Designing a minibinder against Caerostris PBDC1

The binder covers a surface of the Caerostris protein PBDC1 where a helix, a loop and short strands meet, mixing hydrophobic and charged side chains. All structures here are computer models, and all effects on binding are predicted from them, not measured.

Target sequence: MEIHYNLITSIPPQQLKLTPHDDRIYEAFVDQFPNFKLDKLETESLKSEESKQKWRKFCEEFLSIVDDATFGTLLRIDSSKEYSEENTILVLRLQFLAIEIARNRHGLNDGLLKNLDT

Starting binder, 70 residues: QKSRKEKKKMAFKAFLRKFKAIMKELGKKGKKSYRDYYREFNKLGPEIAKEYDLTKEEKRQLLLDVLMEL

The two are predicted to dock like this:
């Protein structure tokens, strides 16, 4: 989403809070997806039958907690690149939150800061 | 008179059918960006929920089911 991207290019991503529930979402995500490849998404991580079952279980846990959990939203495939037609996939907002919170905390969005002085 | 289970199943099939038709039409116009797809996905959810008289909870489950199918 453009609003999120503008934030991660302007503020250190590890300081960003995306929801009141970031810690719960992150803890559930790393517990249920311990080997998830965050830097560049693989199709199997979202589309295989095993992954779909895991994502369904994960998302169902948060449906009543996160109001917009099932809105469609756009997620960058490669975290080192900006939004583009080739670098975007439609996911549920809860999937977006889980992956982007983890990306922020793991430093994978750090290289997008536009205003960082070296 | 249709049960809640049948209404949810019909809503699921209707969403998939309509969304796939929308994606095909966008492709004909050269509009294959996920930005266009997410706009149409988010428009269609409320429309289907209203058409099939779904509760908020049923709509959320529908959208989860649909996206996992896509």
């Amino acid at each position: 989403m453009e609003i999120h991207y503008n934030l991660i290019t302007s503020i250190p991503p590890q300081q960003l809070k995306l929801t009141p529930h970031d810690d719960r979402i992150y803890e559930a995500f790393v517990d249920q997806f311990p080997n998830f490849k965050l830097d560049k998404l693989e199709t199997e991580s979202l589309k295989s039958e095993e992954s779909k079952q895991k994502w369904r279980k994960f998302c169902e846990e948060f449906l009543s907690i996160v109001d917009d959990a099932t809105f469609g939203t756009l997620l960058r495939i490669d975290s080192s690149k900006e939004y583009s037609e080739e670098n975007t996939i439609l996911v549920l907002r809860l999937q977006f939150l889980a992956i982007e919170i983890a990306r922020n905390r793991h430093g994978l969005n750090d290289g997008l800061l536009k205003n960082l002085d070296t | 008179q249709k049960s809640r289970k049948e209404k949810k199943k019909m809503a699921f099939k209707a969403f998939l059918r309509k969304f796939k038709a929308i994606m095909k039409e966008l492709g004909k116009k050269g509009k294959k960006s996920y930005r266009d797809y997410y706009r149409e996905f988010n428009k269609l959810g409320p429309e289907i929920a209203k058409e099939y008289d779904l509760t908020k909870e049923e709509k959320r489950q529908l959208l989860l089911d649909v996206l996992m199918e896509l």

Each variant is made from the running best, initially the starting binder, and compared with it. Residues belong to the binder unless marked as the target's.

1. Q: Lys32 has no steady target contact, while Gln61, in helix 3, hydrogen-bonds to target Glu60. Should I worry about Lys32→Gly + Gln61→Ile? A: Yes, binding is predicted to worsen. No reliable pose emerges. Isoleucine cannot make that hydrogen bond, but either change could be responsible.

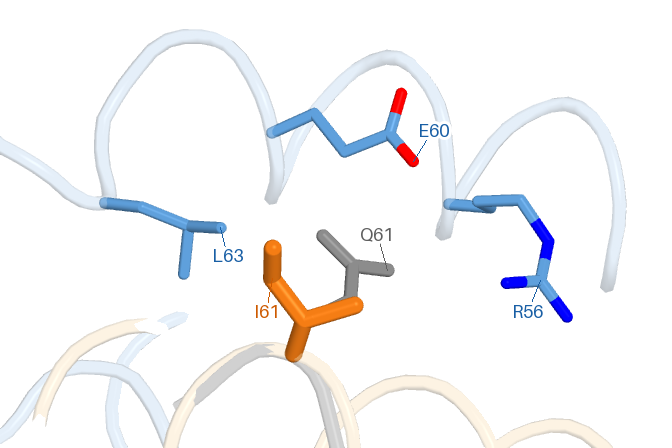
Gln61→Ile near target Arg56, Glu60 and Leu63, with the old side chain gray, the new one orange and target residues blue. Only one of the repeated predictions is pictured each time, with dashes for its possible hydrogen bonds; the discussion ignores those that don't recur across predictions.

2. Q: Gly27, in helix 1, makes no lasting target contact. What is the effect of Gly27→Trp? A: Unfavourable: predicted binding suffers. The binder's placement becomes uncertain, and the contacts offer no explanation.

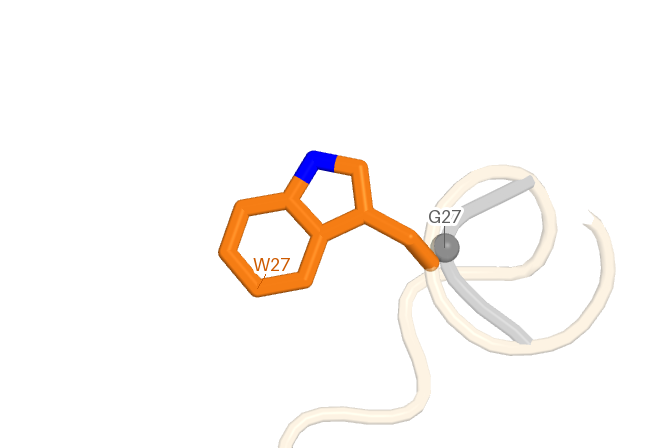
Gly27→Trp laid onto the earlier design's pose, with no target residue close enough to draw.

3. Q: In helix 3, Arg60 hydrogen-bonds to the backbone of target Leu63, and Leu64 nestles among target Arg56, Cys59, Glu60 and Leu92. Asp65 pairs with target Arg56, and Glu69 grazes target Lys52. Would Arg60→Glu + Leu64→Met + Asp65→Phe + Glu69→Ala bind more weakly or more strongly? A: More weakly, the prediction says. No dependable pose results. Removing the Asp65 salt bridge is one of several possible causes.

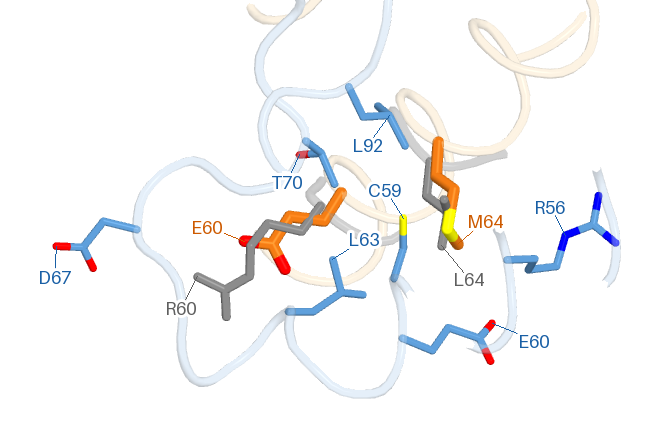
Leu64→Met and Arg60→Glu amid target Arg56, Glu60, Leu63, Asp67 and Leu92.

4. Q: Tyr38, in helix 2, rests on target Gly72 and Leu74, and Gln61 hydrogen-bonds to target Glu60. Could Tyr38→Leu + Gln61→Val harm binding? A: Yes, it is expected to weaken. The pose is unresolved; losing the ring, the polar amide or both may matter.

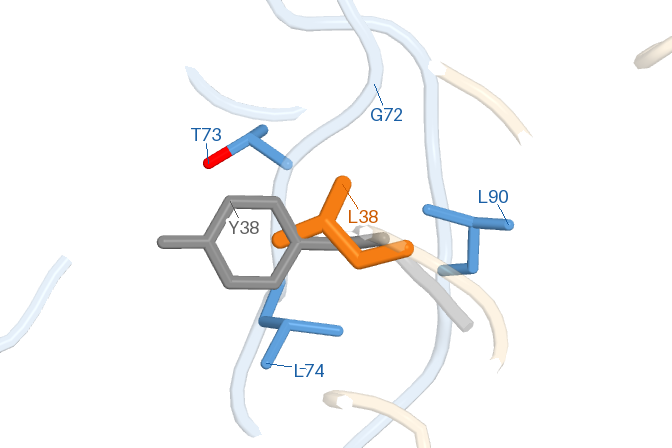
Tyr38→Leu beside target Gly72, Thr73, Leu74 and Leu90.

5. Q: Loop residue Ser33 lies against target Glu85. How would you characterise Ser33→Thr? A: Unfavourable: computed binding declines. With no trustworthy pose, crowding by the extra methyl group is only a guess.

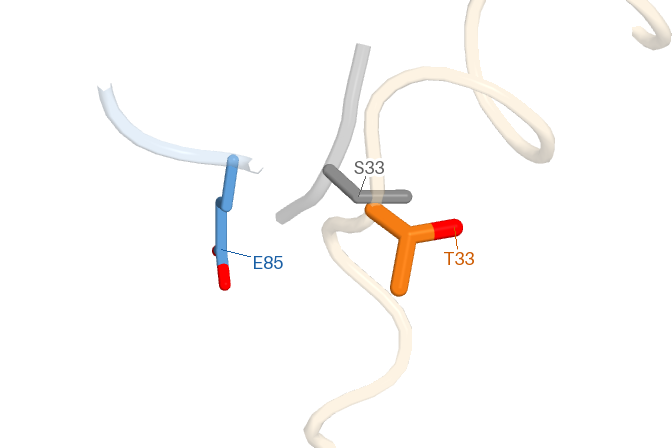
Ser33→Thr beside target Glu85.

6. Q: Tyr34, in helix 2, covers target Thr88, Ile89 and Leu90, and Asp65 pairs with target Arg56. Is binding weaker or stronger with Tyr34→Leu + Asp65→Glu? A: Weaker, by prediction. The binder cannot be placed reliably. Leucine may cover less of the strand, or the longer acid may pair less well.

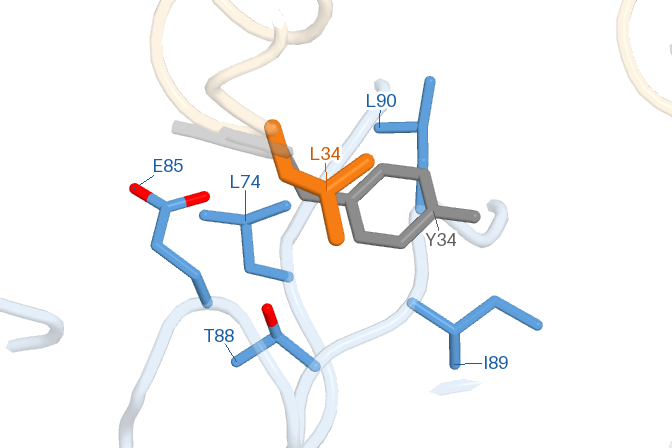
Tyr34→Leu near target Glu85, Thr88, Ile89 and Leu90.

7. Q: The terminal Leu70 brushes target Lys47. Is Leu70→Phe cause for concern? A: Yes, modelled binding worsens, so the starting binder remains the running best. There is no convincing pose, and so faint a contact explains little.

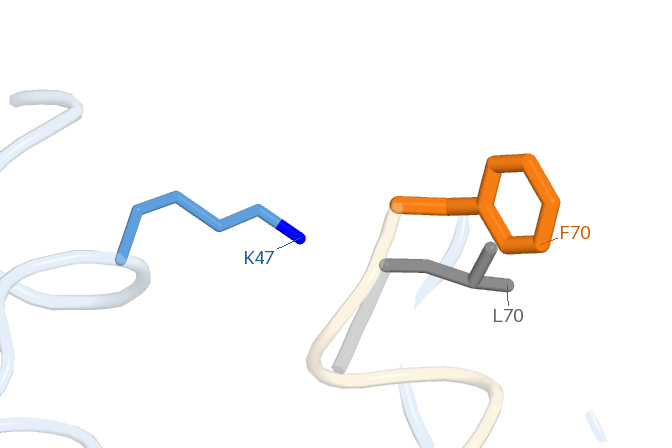
Leu70→Phe near target Lys47.

8. Q: Phe19, in helix 1, has no stable target contact. What does Phe19→Tyr do? A: Predicted binding improves greatly, and this becomes the running best. Tyr19 just reaches target Leu90, and the Tyr34 backbone gains a hydrogen bond to target Glu85. These contacts hardly explain so large a gain; perhaps the hydroxyl helps settle the binder's helices.

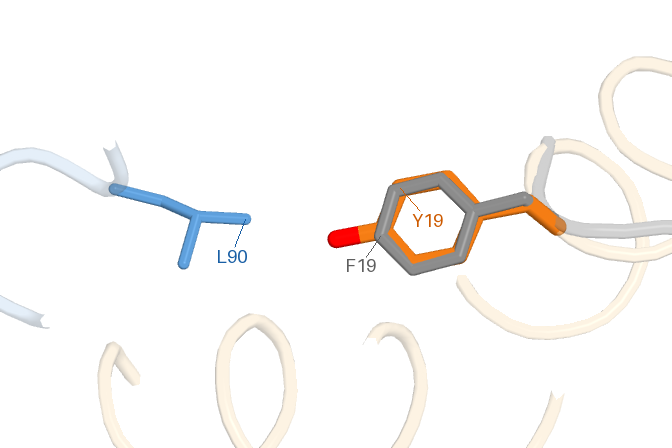
Phe19→Tyr near target Leu90.

9. Q: The binder's Leu63, in helix 3, leans on target Thr70. Would Leu63→Tyr weaken or strengthen binding? A: It is predicted to weaken it greatly. Tyr63 touches target Thr70 and Phe71, and Met68 reaches target Leu92, while Tyr34 loses its bond to target Glu85. A bulky, rigid ring may fit poorly here despite the added contacts.

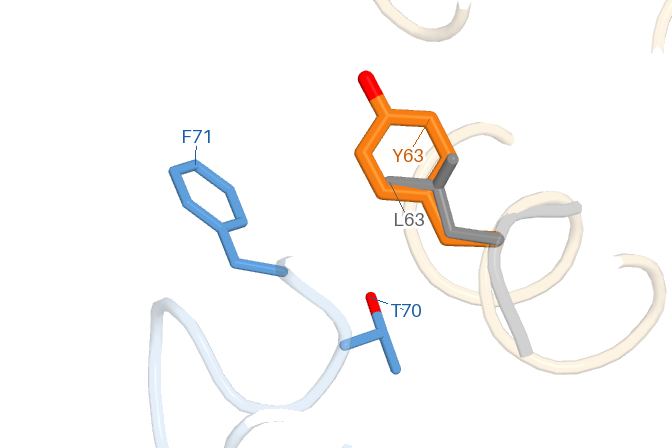
Leu63→Tyr against target Thr70 and Phe71.

10. Q: Tyr19 skims target Leu90, Arg60 bonds to target Leu63, binder Leu63 meets target Thr70, and Leu64 sits by target Cys59 and Leu92. Should Tyr19→His + Arg60→Tyr + Leu63→Gln + Leu64→Gln worry me? A: Yes, expected binding is far worse. No clear pose forms. Making both leucines polar plausibly costs hydrophobic packing, though no change is tested alone.

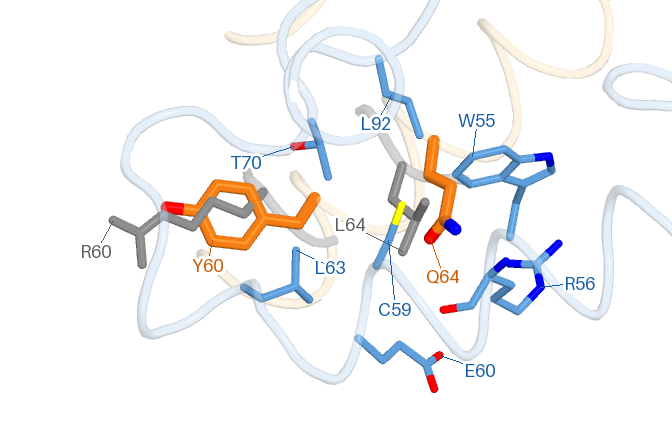
Leu64→Gln and Arg60→Tyr amid target Cys59, Leu63, Thr70 and Leu92.

11. Q: Binder Leu63 contacts target Thr70. What is the effect of Leu63→Thr? A: Neutral: predicted binding is about the same, and leucine stays. Thr63 hydrogen-bonds to the backbone and side chain of target Thr70. Tyr34 gains target Tyr83 and Met68 gains target Leu92, while Leu64 leaves target Arg56. The polar bonds may simply offset lost packing.

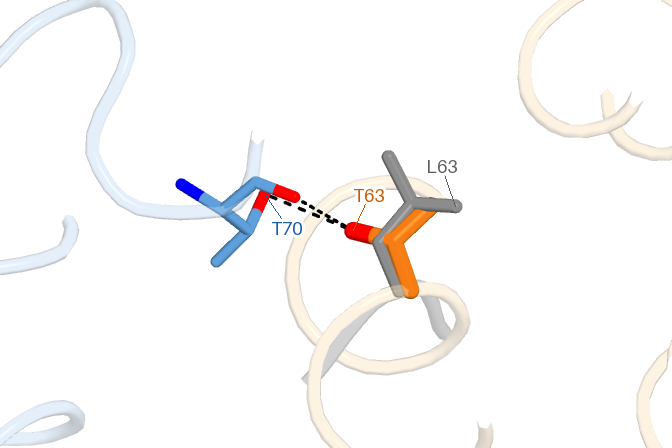
Leu63→Thr beside target Thr70.

12. Q: Leu67, in helix 3, lies across target Leu90, Val91 and Leu92. Would Leu67→His bind more weakly or more strongly? A: More strongly, by prediction, and it is carried forward. His67 retains target Val91 and Leu92 and hydrogen-bonds to target Gln95. Phe41 reaches target Leu92 and the Arg60 backbone bonds to target Thr70, although Tyr34 loses its bond to target Glu85. A ring that both packs and hydrogen-bonds may suit this partly polar spot.

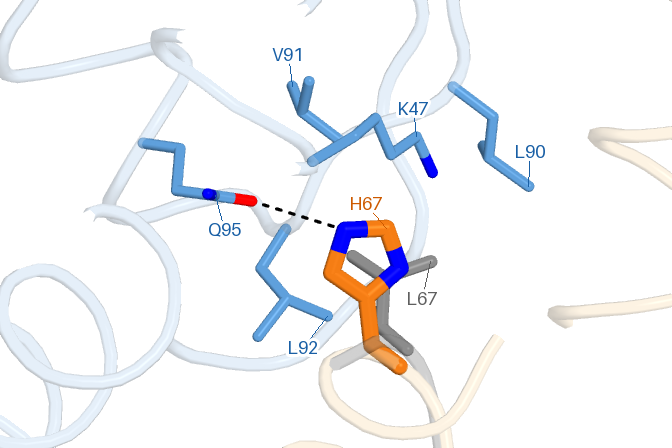
Leu67→His near target Leu90, Val91, Leu92 and Gln95.

13. Q: Tyr37, in helix 2, grazes target Leu90, while Glu57, in helix 3, lacks a steady target partner. Need I worry about Tyr37→Leu + Glu57→Met? A: No, binding is expected to improve, and both changes are kept. Leu37 still only grazes target Leu90, but Met57 settles onto target Leu63 and Ser64. That new packing is a plausible cause, though the changes are not separated.

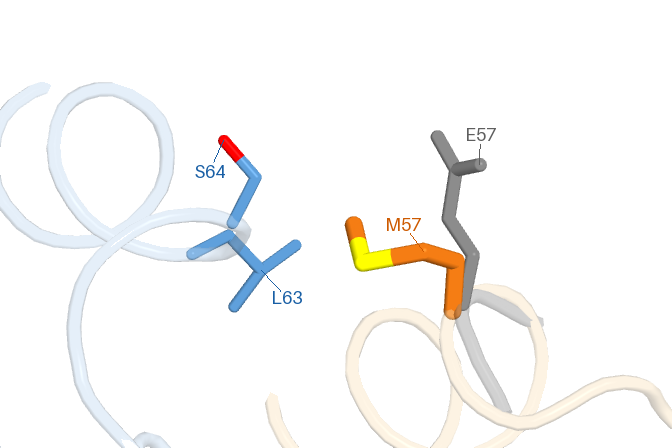
Glu57→Met beside target Leu63 and Ser64.

14. Q: Lys59, in helix 3, lightly touches target Thr70. How would you characterise Lys59→Thr? A: Neutral: computed binding is essentially unaltered, and lysine stays. Thr59 makes no steady contact, Tyr34 loses its regained bond to target Glu85, and Asn42 slips off target Phe71. The position seems peripheral.

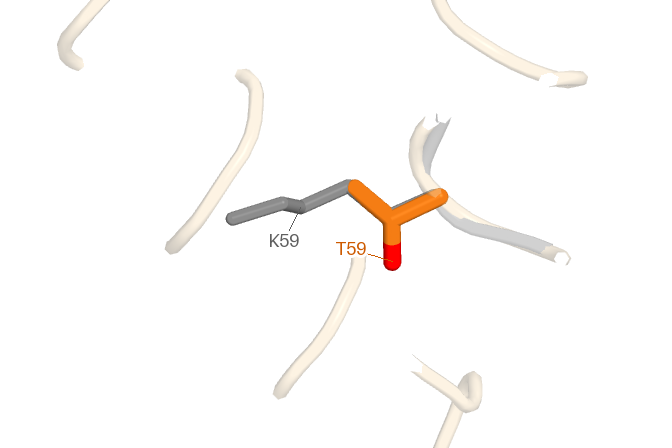
Lys59→Thr, with no target residue near enough to draw.

15. Q: Leu64 sits among target Arg56, Cys59, Glu60 and Leu92. Is binding weaker or stronger with Leu64→Arg? A: Far weaker, as modelled. Arg64 forms a salt bridge with target Glu60 but approaches the like-charged target Arg56, and Gln61 loses its bond to target Glu60. Repulsion and a charge in a partly hydrophobic site probably outweigh the new pairing.

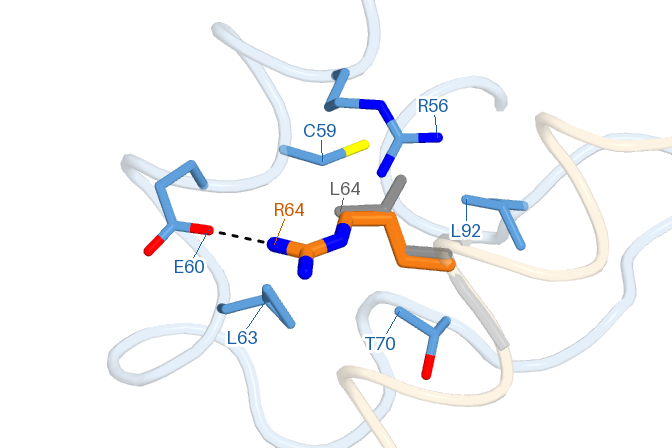
Leu64→Arg among target Arg56, Cys59, Glu60 and Leu92.

16. Q: Asn42, in helix 2, touches target Phe71 and hydrogen-bonds to the backbone of target Gly72. Might Asn42→Met damage binding? A: Yes, predicted binding falls sharply. Met42 touches both residues but cannot make the bond, and Phe41 and Leu64 lose target Leu92. The amide probably anchors the helix against the target's backbone.

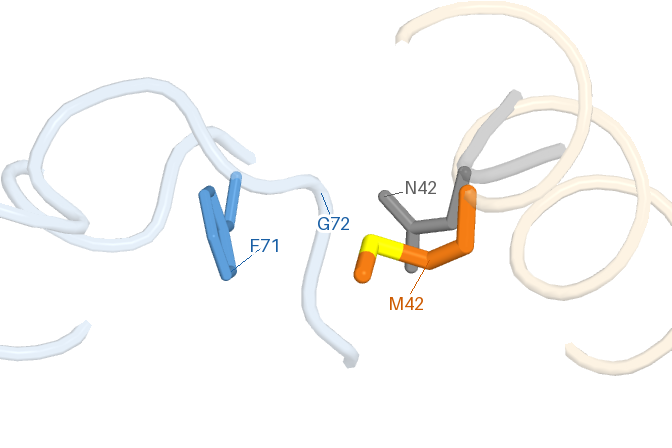
Asn42→Met beside target Phe71 and Gly72.

17. Q: Lys32 brushes target Glu85; Tyr34 contacts target Glu85, Thr88 and Ile89; binder Leu63 meets target Thr70; and Leu70 skims target Lys52. What does Lys32→Pro + Tyr34→Glu + Leu63→Met + Leu70→Gln do? A: Predicted binding improves, giving a new running best. Pro32 has no steady contact, Glu34 adds a hydrogen bond to the backbone of target Leu90, Met63 extends to target Phe71, and the Gln70 backbone bonds to target Lys52. Arg35 and Pro46 reach target Leu74 and Phe71, respectively, while His67 loses its bond to target Gln95. The broader fit may help, but no single change can be credited.

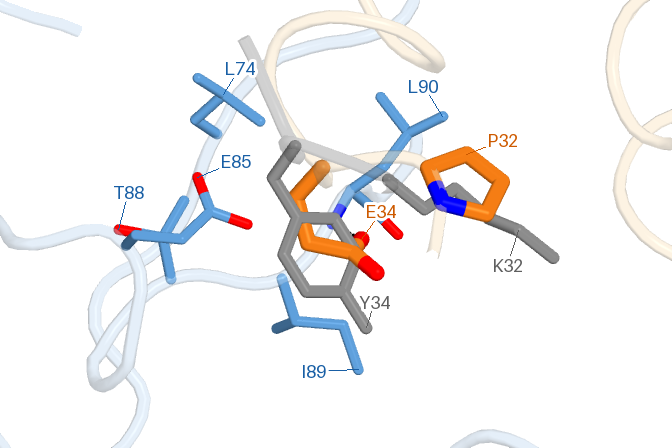
Tyr34→Glu and Lys32→Pro near target Glu85, Thr88, Ile89 and Leu90.

18. Q: Gly27 has no steady partner, while Arg60 contacts target Leu63 and Thr70 and forms a salt bridge with target Asp67. Would Gly27→Trp + Arg60→Lys weaken or strengthen binding? A: Probably neither; predictions are roughly equal, and the running best stands. Trp27 finds no lasting contact. Lys60 keeps the hydrogen bonds, adds one to the backbone of target Val66 and touches target Asp67 without the salt bridge, suggesting lysine can substitute here.

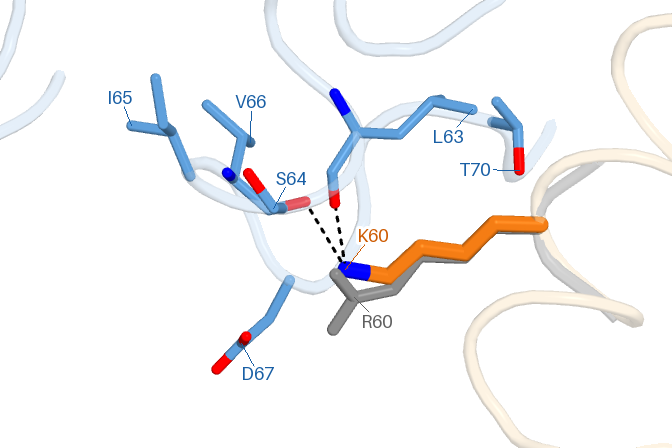
Arg60→Lys near target Leu63, Val66, Asp67 and Thr70.

The overall best is variant 17, predicted to bind far better than the start, with a confidently modelled interface. It carries Phe19→Tyr + Lys32→Pro + Tyr34→Glu + Tyr37→Leu + Glu57→Met + Leu63→Met + Leu67→His + Leu70→Gln.

Final sequence: QKSRKEKKKMAFKAFLRKYKAIMKELGKKGKPSERDLYREFNKLGPEIAKEYDLTKMEKRQLMLDVHMEQ

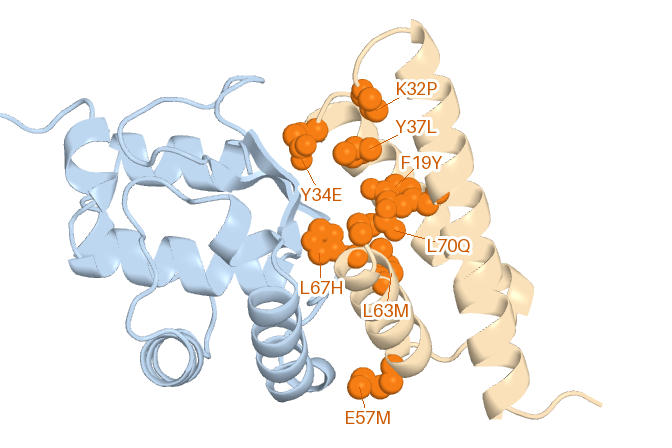
The whole final complex, with the target pale blue, the binder pale orange and side chains that differ from the start as orange spheres.

The predictions favour an interface carried by helices 2 and 3. On helix 2, they favour an amide at position 42 to bond with the backbone of target Gly72, alongside aromatic Tyr38 and Phe41 on the target's strands. On helix 3, they favour hydrophobic Leu64 against target Cys59 and Leu92, and histidine at 67. Position 60 accepts arginine or lysine, while Gln61 and Asp65 supply polar partners for target Glu60 and Arg56. At the interface's margin, tyrosine is strongly preferred to phenylalanine at 19. Glu34, Met57 and Met63 look useful, but only on evidence from combined changes.

The predictions argue against tyrosine's bulk at 63, a positive charge at 64 and giving up the hydrogen bond at 42.